Scientist: The target is a TPR repeat-containing protein from Cytophagales, possibly a single domain of it: MSSSRIDQLQQFYQEDPTDPFNLYALALEQQKIDGQKAIELFTRLTKEHPEYIPTYYHLGRAYQDLGNRDQALKTFMAGIEQARRHSDLKALRELHAAHQDLLFDIE

The starting design is an 83-residue minibinder: SFEEIYAGLEVAIAELRELVLAGSKEAAEVYEKAKELYKKVVEDYFASNDASEAEKKELASRLKDSSKELEVLRAQVAELKAQ

Structure prediction before any mutation:
């Protein structure tokens, strides 16, 4: 079932790679079954569509879930910069909250 | 500016976190103060987005005070790291 949806989303991305949502939706679906693959796809999103702000929250959380604290912190900060640049206050609040929770976390 | 204060706080908190993990009791107290300052600065930043002109002047004054607190905090961190 997830595999069938992944095939469908892969086709959407192949048909229109200039729409960031297509790669984003594929990356979200991959995250359910393969966190490392999801990181690869979200990372591609940050390079191909650095202004697509939803990417940074999910990529940061994906790094955090794998225990990669440094990359998670850097990813959230990159998202904060993009959200600030585009005056996206909702995304800015969400990214700041995620960044603060991780920054304060003593392991 | 907010960005400068935010960046300095992030560095200070990261350094304090390492000292706390290494067992420094002195760093733990400073670490708690740094976290409270960070929260205050972020709250003031978001408050300024909806603030009147009078409220913006008050928030700017608070940010200037927070900048001075950060300078004190960074000196404390440097002293702790020298131990």
């Amino acid at each position: 079932m997830s595999s069938s949806r992944i095939d469908q989303l892969q086709q959407f991305y192949q048909e229109d790679p200039t729409d960031p949502f297509n790669l984003y939706a594929l990356a979200l679906e991959q995250q359910k079954i393969d966190g490392q693959k999801a990181i690869e796809l979200f990372t591609r999103l940050t390079k191909e569509h650095p202004e697509y702000i939803p990417t940074y929250y999910h990529l940061g959380r994906a790094y955090q879930d794998l225990g990669n604290r440094d990359q998670a912190l850097k990813t959230f900060m990159a998202g904060i910069e993009q959200a600030r640049r585009h005056s996206d206050l909702k995304a800015l609040r969400e990214l700041h909250a995620a960044h603060q929770d991780l920054l304060f976390d003593i392991e | 500016s907010f960005e400068e204060i935010y960046a300095g706080l992030e560095v200070a908190i990261a350094e304090l976190r390492e000292l706390v993990l290494a067992g420094s009791k002195e760093a733990a107290e400073v670490y708690e103060k740094a976290k409270e300052l960070y929260k205050k600065v972020v709250e003031d930043y978001f408050a300024s987005n909806d603030a009147s002109e009078a409220e913006k002047k008050e928030l700017a004054s608070r940010l200037k005070d927070s900048s001075k607190e950060l300078e004190v905090l960074r000196a404390q961190v440097a002293e702790l790291k020298a131990q």

Where do they meet?

Colleague: The target offers a mostly helical surface, with hydrophobic side chains such as Met77, Leu89, Leu92, Leu103, Phe104 and Ile106. Among them lie His96, His99 and Gln100, and the charged Arg69, Glu81, Arg84 and Arg93. The binder faces this surface with its first two helices. All structures and effects here come from computer prediction, with no binding measurements behind them.

Scientist: What happens with Phe46 to Glu, in the binder's second helix?

Colleague: The predicted effect is about neutral, so the starting design remains the current lead. Phe46 rests against the target's Leu92, Arg93 and His96. Glutamate gives up Leu92 but forms a salt bridge with Arg93 and a hydrogen bond to His96, which the binder's Tyr45 now touches too. The polar gains may roughly offset the lost hydrophobic contact.

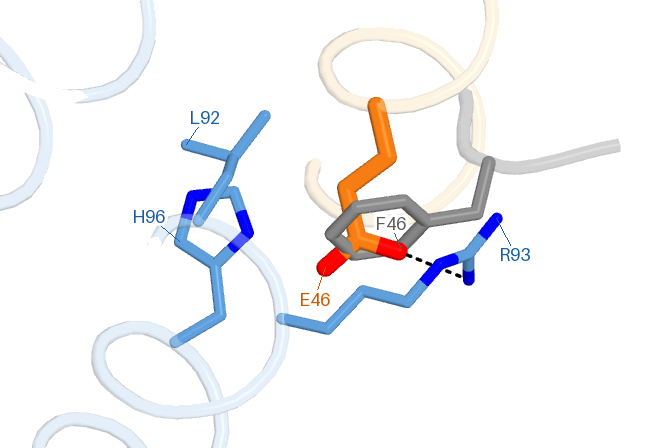
Binder Phe46 to Glu, with the old side chain in gray, the new one in orange, and target Leu92, Arg93 and His96 in blue. Dashes in these pictures mark polar contacts in a single prediction; the discussion ignores those that don't recur across predictions.

Scientist: What about Glu10 to Phe, Tyr38 to Ser and Asp50 to Glu together?

Colleague: That design is expected to be a weaker binder. In the current lead, Glu10 and Tyr38 reach from separate helices to hydrogen bond with the target's His99. Tyr38 also lies against target Gln100, Leu103 and Phe104, while Asp50 only grazes Arg93. The variant cannot be placed reliably. Losing both partners of His99 is a plausible cause, but the replacements cannot be judged separately.

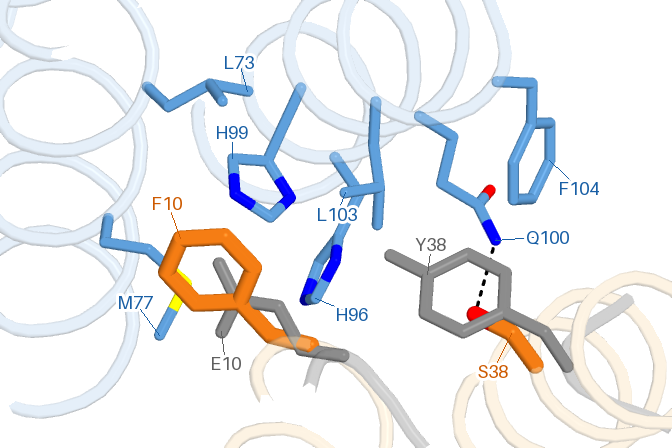
Binder Glu10 to Phe and Tyr38 to Ser, with target residues including His99, Gln100, Leu103 and Phe104.

Scientist: And Tyr31 to Met, in the second helix?

Colleague: It is computed to make little difference. Tyr31 hydrogen bonds to the backbone of the target's Phe104 and leans on Ile106, whereas methionine merely brushes Ile106. This suggests that the hydrogen bond adds little overall.

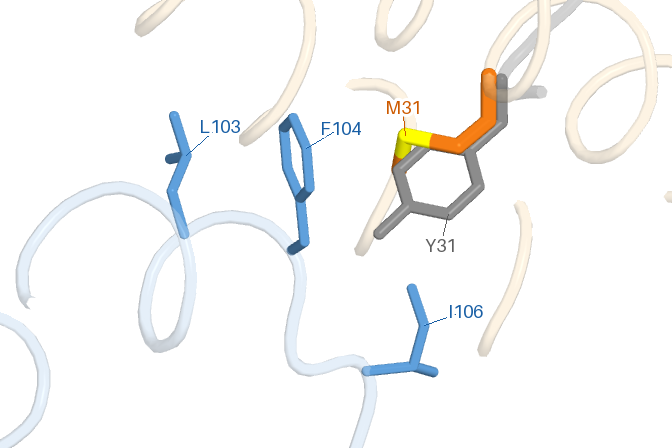
Binder Tyr31 to Met, with target Leu103, Phe104 and Ile106.

Scientist: How does Phe2 to Val fare, at the start of the first helix?

Colleague: The predicted effect is negative. Phe2 has no consistent contact with the target, and the valine design has no dependable bound arrangement, so the contacts do not explain this result.

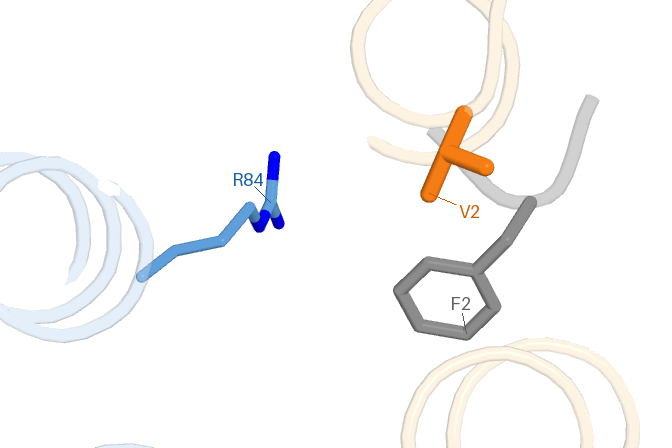
Binder Phe2 to Val, with target Arg84.

Scientist: Suppose the first helix takes Tyr6 to Asp, Glu10 to Tyr and Leu21 to Met.

Colleague: That is computed to be strongly unfavorable. Tyr6 normally covers the target's Met77 and His96, both Tyr6 and Glu10 hydrogen bond to His99, and Leu21 meets Ile106. Where the variant sits is uncertain. A short, charged aspartate beside Met77 could be costly, as could losing Glu10, but neither is isolated here.

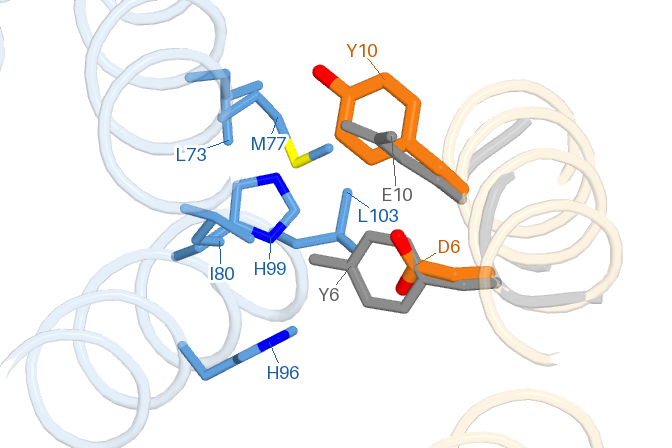
Binder Glu10 to Tyr and Tyr6 to Asp, laid onto the earlier design's pose, with target residues including Met77, His96, His99 and Leu103.

Scientist: What does Tyr31 to Phe do?

Colleague: This design is expected to be a stronger binder, and it becomes the current lead. Removing the hydroxyl ends the hydrogen bond to the target's Phe104 backbone, but the ring now nestles against both Phe104 and Ile106. Methionine also lacks the hydroxyl yet brings no gain, so the benefit probably comes from how a nonpolar ring fits this patch.

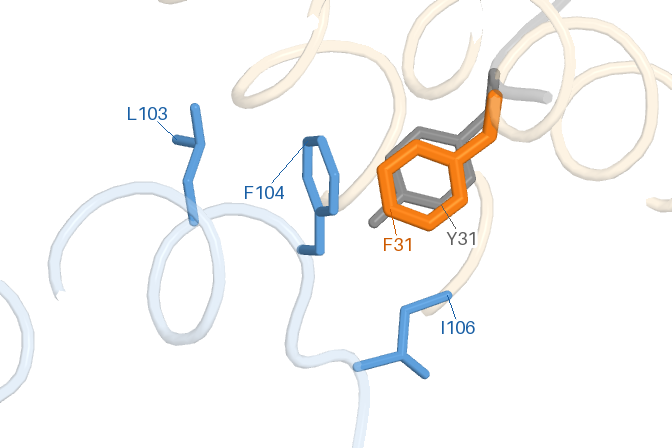
Binder Tyr31 to Phe, with target Leu103, Phe104 and Ile106.

Scientist: With Phe31 in place, what about Arg17 to Gln in the first helix?

Colleague: The predicted effect is strongly negative. Arg17 sits near the target's Arg69, so removing its charge might look helpful. But it also lies along Arg69 and Ile106 and hydrogen bonds to the backbone of Asp105. With glutamine, no convincing complex emerges. Arginine's long reach to that target loop seems to outweigh any repulsion.

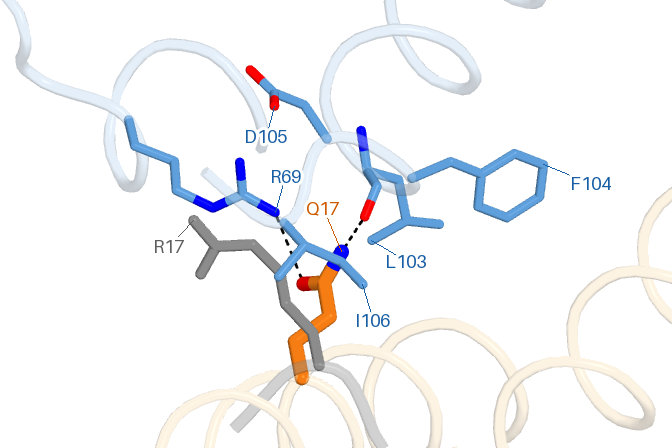
Binder Arg17 to Gln, with target residues including Arg69, Asp105 and Ile106.

Scientist: And Lys39 to Phe, in the second helix?

Colleague: That replacement is computed to be unfavorable. Lys39 rests on the target's Phe104, while phenylalanine loses that contact and only skims Gln100, although binder Arg17 gains some contact with Asp105. Lysine's flexible carbon chain may reach a surface that a rigid ring cannot.

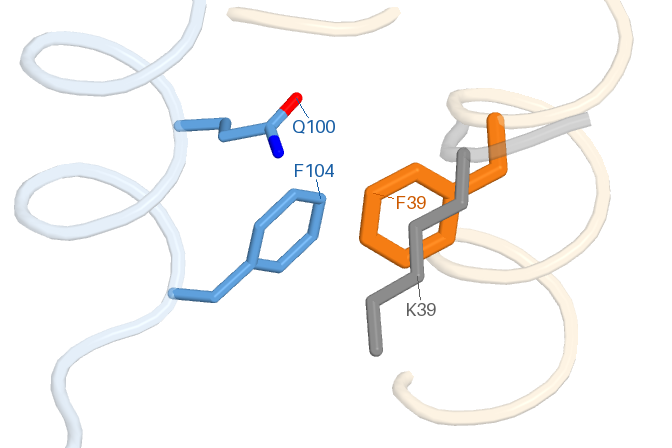
Binder Lys39 to Phe, with target Gln100 and Phe104.

Scientist: What comes of Tyr6 to Leu, Ala7 to Lys and Ile13 to Phe, all in the first helix?

Colleague: The predicted effect is positive, and all three join Phe31 in the current lead. Leu6 gives up tyrosine's contact with target Met77 and its hydrogen bond to His99, and scarcely reaches His96. Lys7 finds no steady partner. Phe13 covers the target's Leu103 and Phe104, as isoleucine does, and Arg17 shifts its hydrogen bond from the backbone of target Asp105 to that of Ile106. The larger side chain at 13 may fill the patch better, but no single replacement can take the credit.

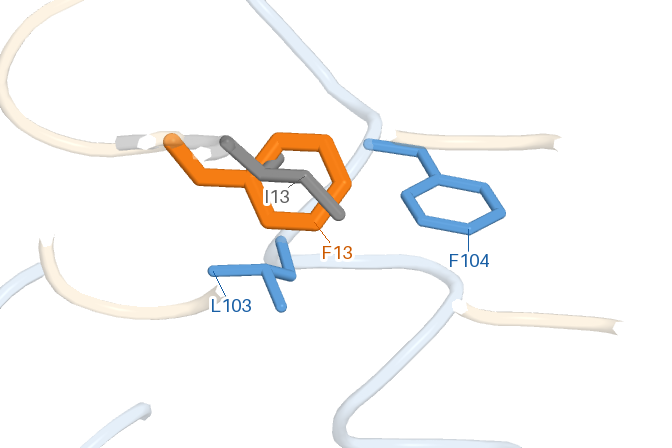
Binder Ile13 to Phe, with target Leu103 and Phe104.

Scientist: How about Leu21 to Tyr, Lys35 to Pro and Phe46 to His?

Colleague: A much weaker binder is expected. All three positions keep their target neighbors, Pro35 adds a backbone hydrogen bond to Gln100, and binder Val42 and Tyr45 gain contacts. However, Phe13 loses the target's Leu103, and Arg17 lets go of Ile106. Proline tends to distort helices, so placing it in the second helix may disturb the binding face, though the other replacements could contribute.

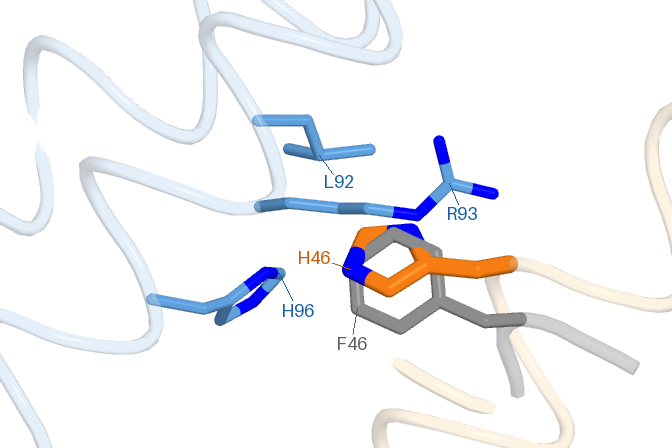
Binder Phe46 to His, with target Leu92, Arg93 and His96.

Scientist: And Phe13 to His with Leu21 to Tyr and Phe46 to Met?

Colleague: That combination is computed to be highly unfavorable. It alters the binder's contacts with target Leu103 and Phe104, with Ile106, and with the Leu92 region all at once, and its placement is unreliable. A polar histidine may suit the hydrophobic patch poorly. Tyr21, shared with the previous design, is another suspect.

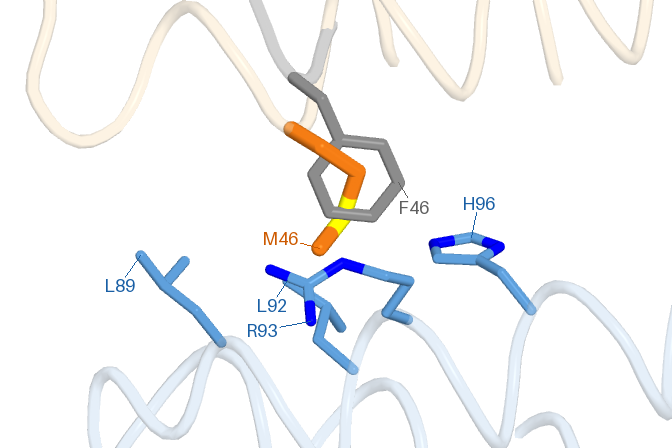
Binder Phe46 to Met, with target Leu89, Leu92, Arg93 and His96.

Scientist: What does Asn49 to Ile do, late in the second helix?

Colleague: It is computed to be favorable and is carried into the current lead. Asparagine hardly reaches the target's Leu89, whereas isoleucine settles against it. Exchanging a polar amide for a branched hydrocarbon probably extends the hydrophobic interface.

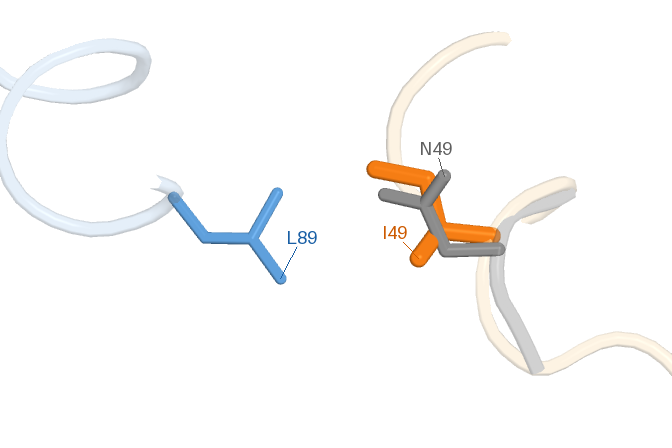
Binder Asn49 to Ile, with target Leu89.

Scientist: And Val42 to Gln, on the same helix?

Colleague: This is expected to be a far weaker binder. Valine makes only glancing contact with the target's Gln100. Glutamine gains a hydrogen bond to target His96, but the binder's Tyr38 loses its own to His99. The longer polar side chain may disrupt a neighboring interaction worth more than the one it adds.

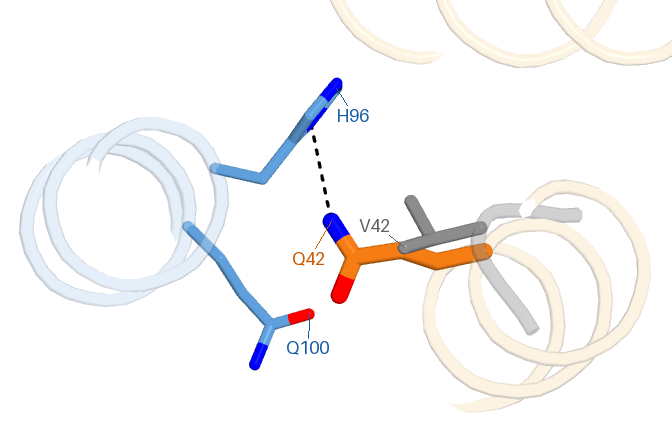
Binder Val42 to Gln, with target His96 and Gln100.

Scientist: What about Glu15 to Gln, in the first helix, together with Phe46 to Glu?

Colleague: The predicted effect is positive, making this the current lead. Position 15 has no steady target contact before or after. Glu46 again forms a salt bridge with the target's Arg93 and a hydrogen bond to His96, but now also keeps Leu92 and reaches Leu89. Elsewhere, binder Leu6 and Glu10 meet target Met77 and Lys7 pairs with Glu81, while Tyr45 leaves Leu92. Since Glu46 alone is neutral in the starting design, the gain may depend on the intervening replacements, on Gln15, or on both.

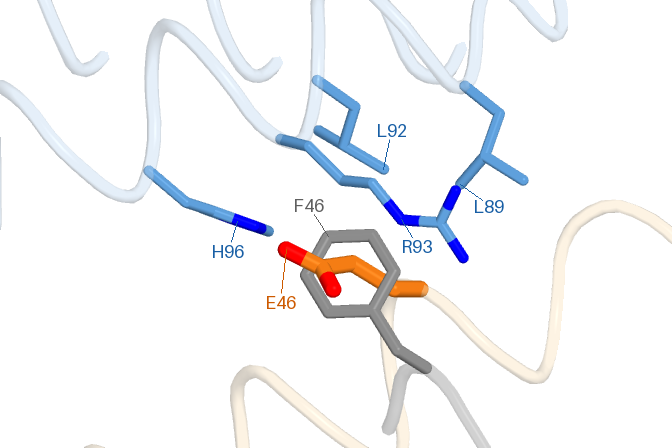
Binder Phe46 to Glu, with target Leu89, Leu92, Arg93 and His96.

Scientist: How does Leu6 to Lys compare with that design?

Colleague: It is computed to be unfavorable. Lysine trades leucine's contact with target Met77 for a hydrogen bond to His96. Meanwhile, binder Lys7 loses its salt bridge with Glu81, and Glu10 loses both its Met77 contact and its hydrogen bond to His99. Charge seems poorly suited here, which also fits the design containing Asp6.

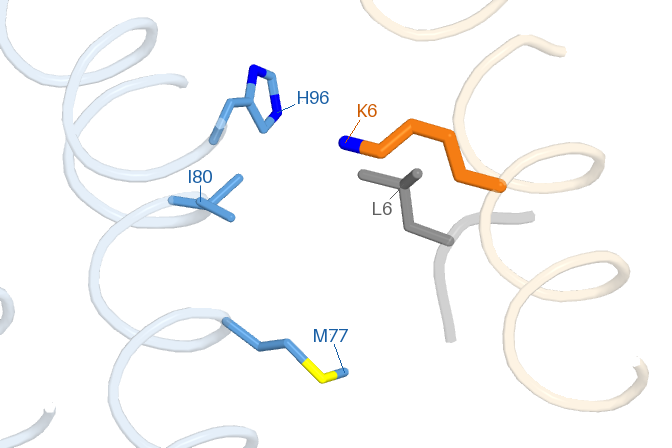
Binder Leu6 to Lys, with target Met77, Ile80 and His96.

Scientist: And Glu3 to Ala with Phe13 to Leu?

Colleague: That design is expected to be a weaker binder. Glu3, early in the first helix, touches the target's Glu81 and forms a salt bridge with Arg84, and alanine does neither. Leu13 still covers target Leu103 and Phe104. Binder Glu10 gains Leu103, but it and Leu6 leave Met77, and Lys7 parts from Glu81. Losing an anchor at position 3 may loosen this end of the helix, though the smaller residue at 13 could also matter.

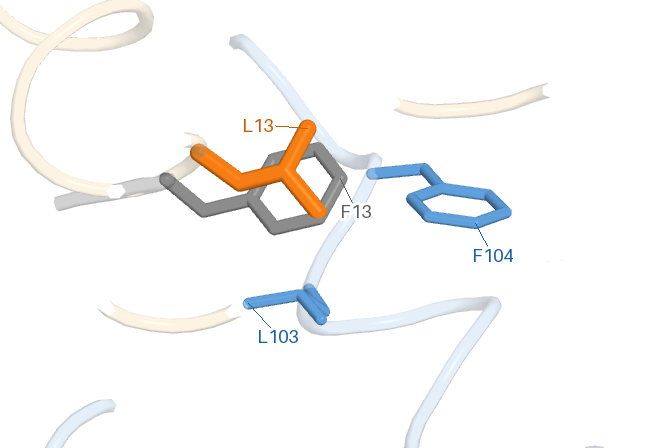
Binder Phe13 to Leu, with target Leu103 and Phe104.

Scientist: Which design is best overall?

Colleague: The one carrying Tyr6 to Leu, Ala7 to Lys, Ile13 to Phe, Glu15 to Gln, Tyr31 to Phe, Phe46 to Glu and Asn49 to Ile. It is expected to be a much stronger binder than the starting design, and its interface is predicted with confidence.

Its sequence is: SFEEILKGLEVAFAQLRELVLAGSKEAAEVFEKAKELYKKVVEDYEASIDASEAEKKELASRLKDSSKELEVLRAQVAELKAQ

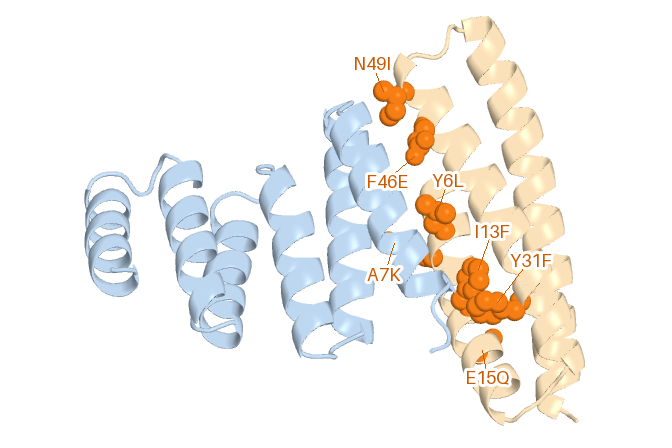
The whole final complex, with the target in pale blue, the binder in pale orange, and side chains that differ from the start as orange spheres.

Scientist: So what does this target want from a binder?

Colleague: The predictions favor hydrophobic cover at both ends of the site. At one end, the binder's Phe13, Phe31, Val20 and Leu21, with Lys35 and Lys39, surround the target's Leu103, Phe104 and Ile106, while Arg17 reaches the loop backbone. At the other, binder Ile49 meets Leu89 and Leu92, and Tyr45 lies against Ile80, Arg84 and His96. Between them, an uncharged residue such as Leu6 suits the target's Met77.

They also favor matched polar partners: binder Glu10 and Tyr38 for target His99, Glu3 for Arg84, Lys7 for Glu81, and Glu46 for Arg93 and His96. Support for these, and for Phe13, comes from combined replacements, so their individual worth is less certain.

The predictions argue against replacing binder Arg17 or Val42 with glutamine, or putting a charge at 6, phenylalanine at 39 or valine at 2. More tentatively, they disfavor proline at 35, histidine at 13 and tyrosine at 21. They do not reward a new hydrogen bond to the target's His96 when it costs an existing one to His99.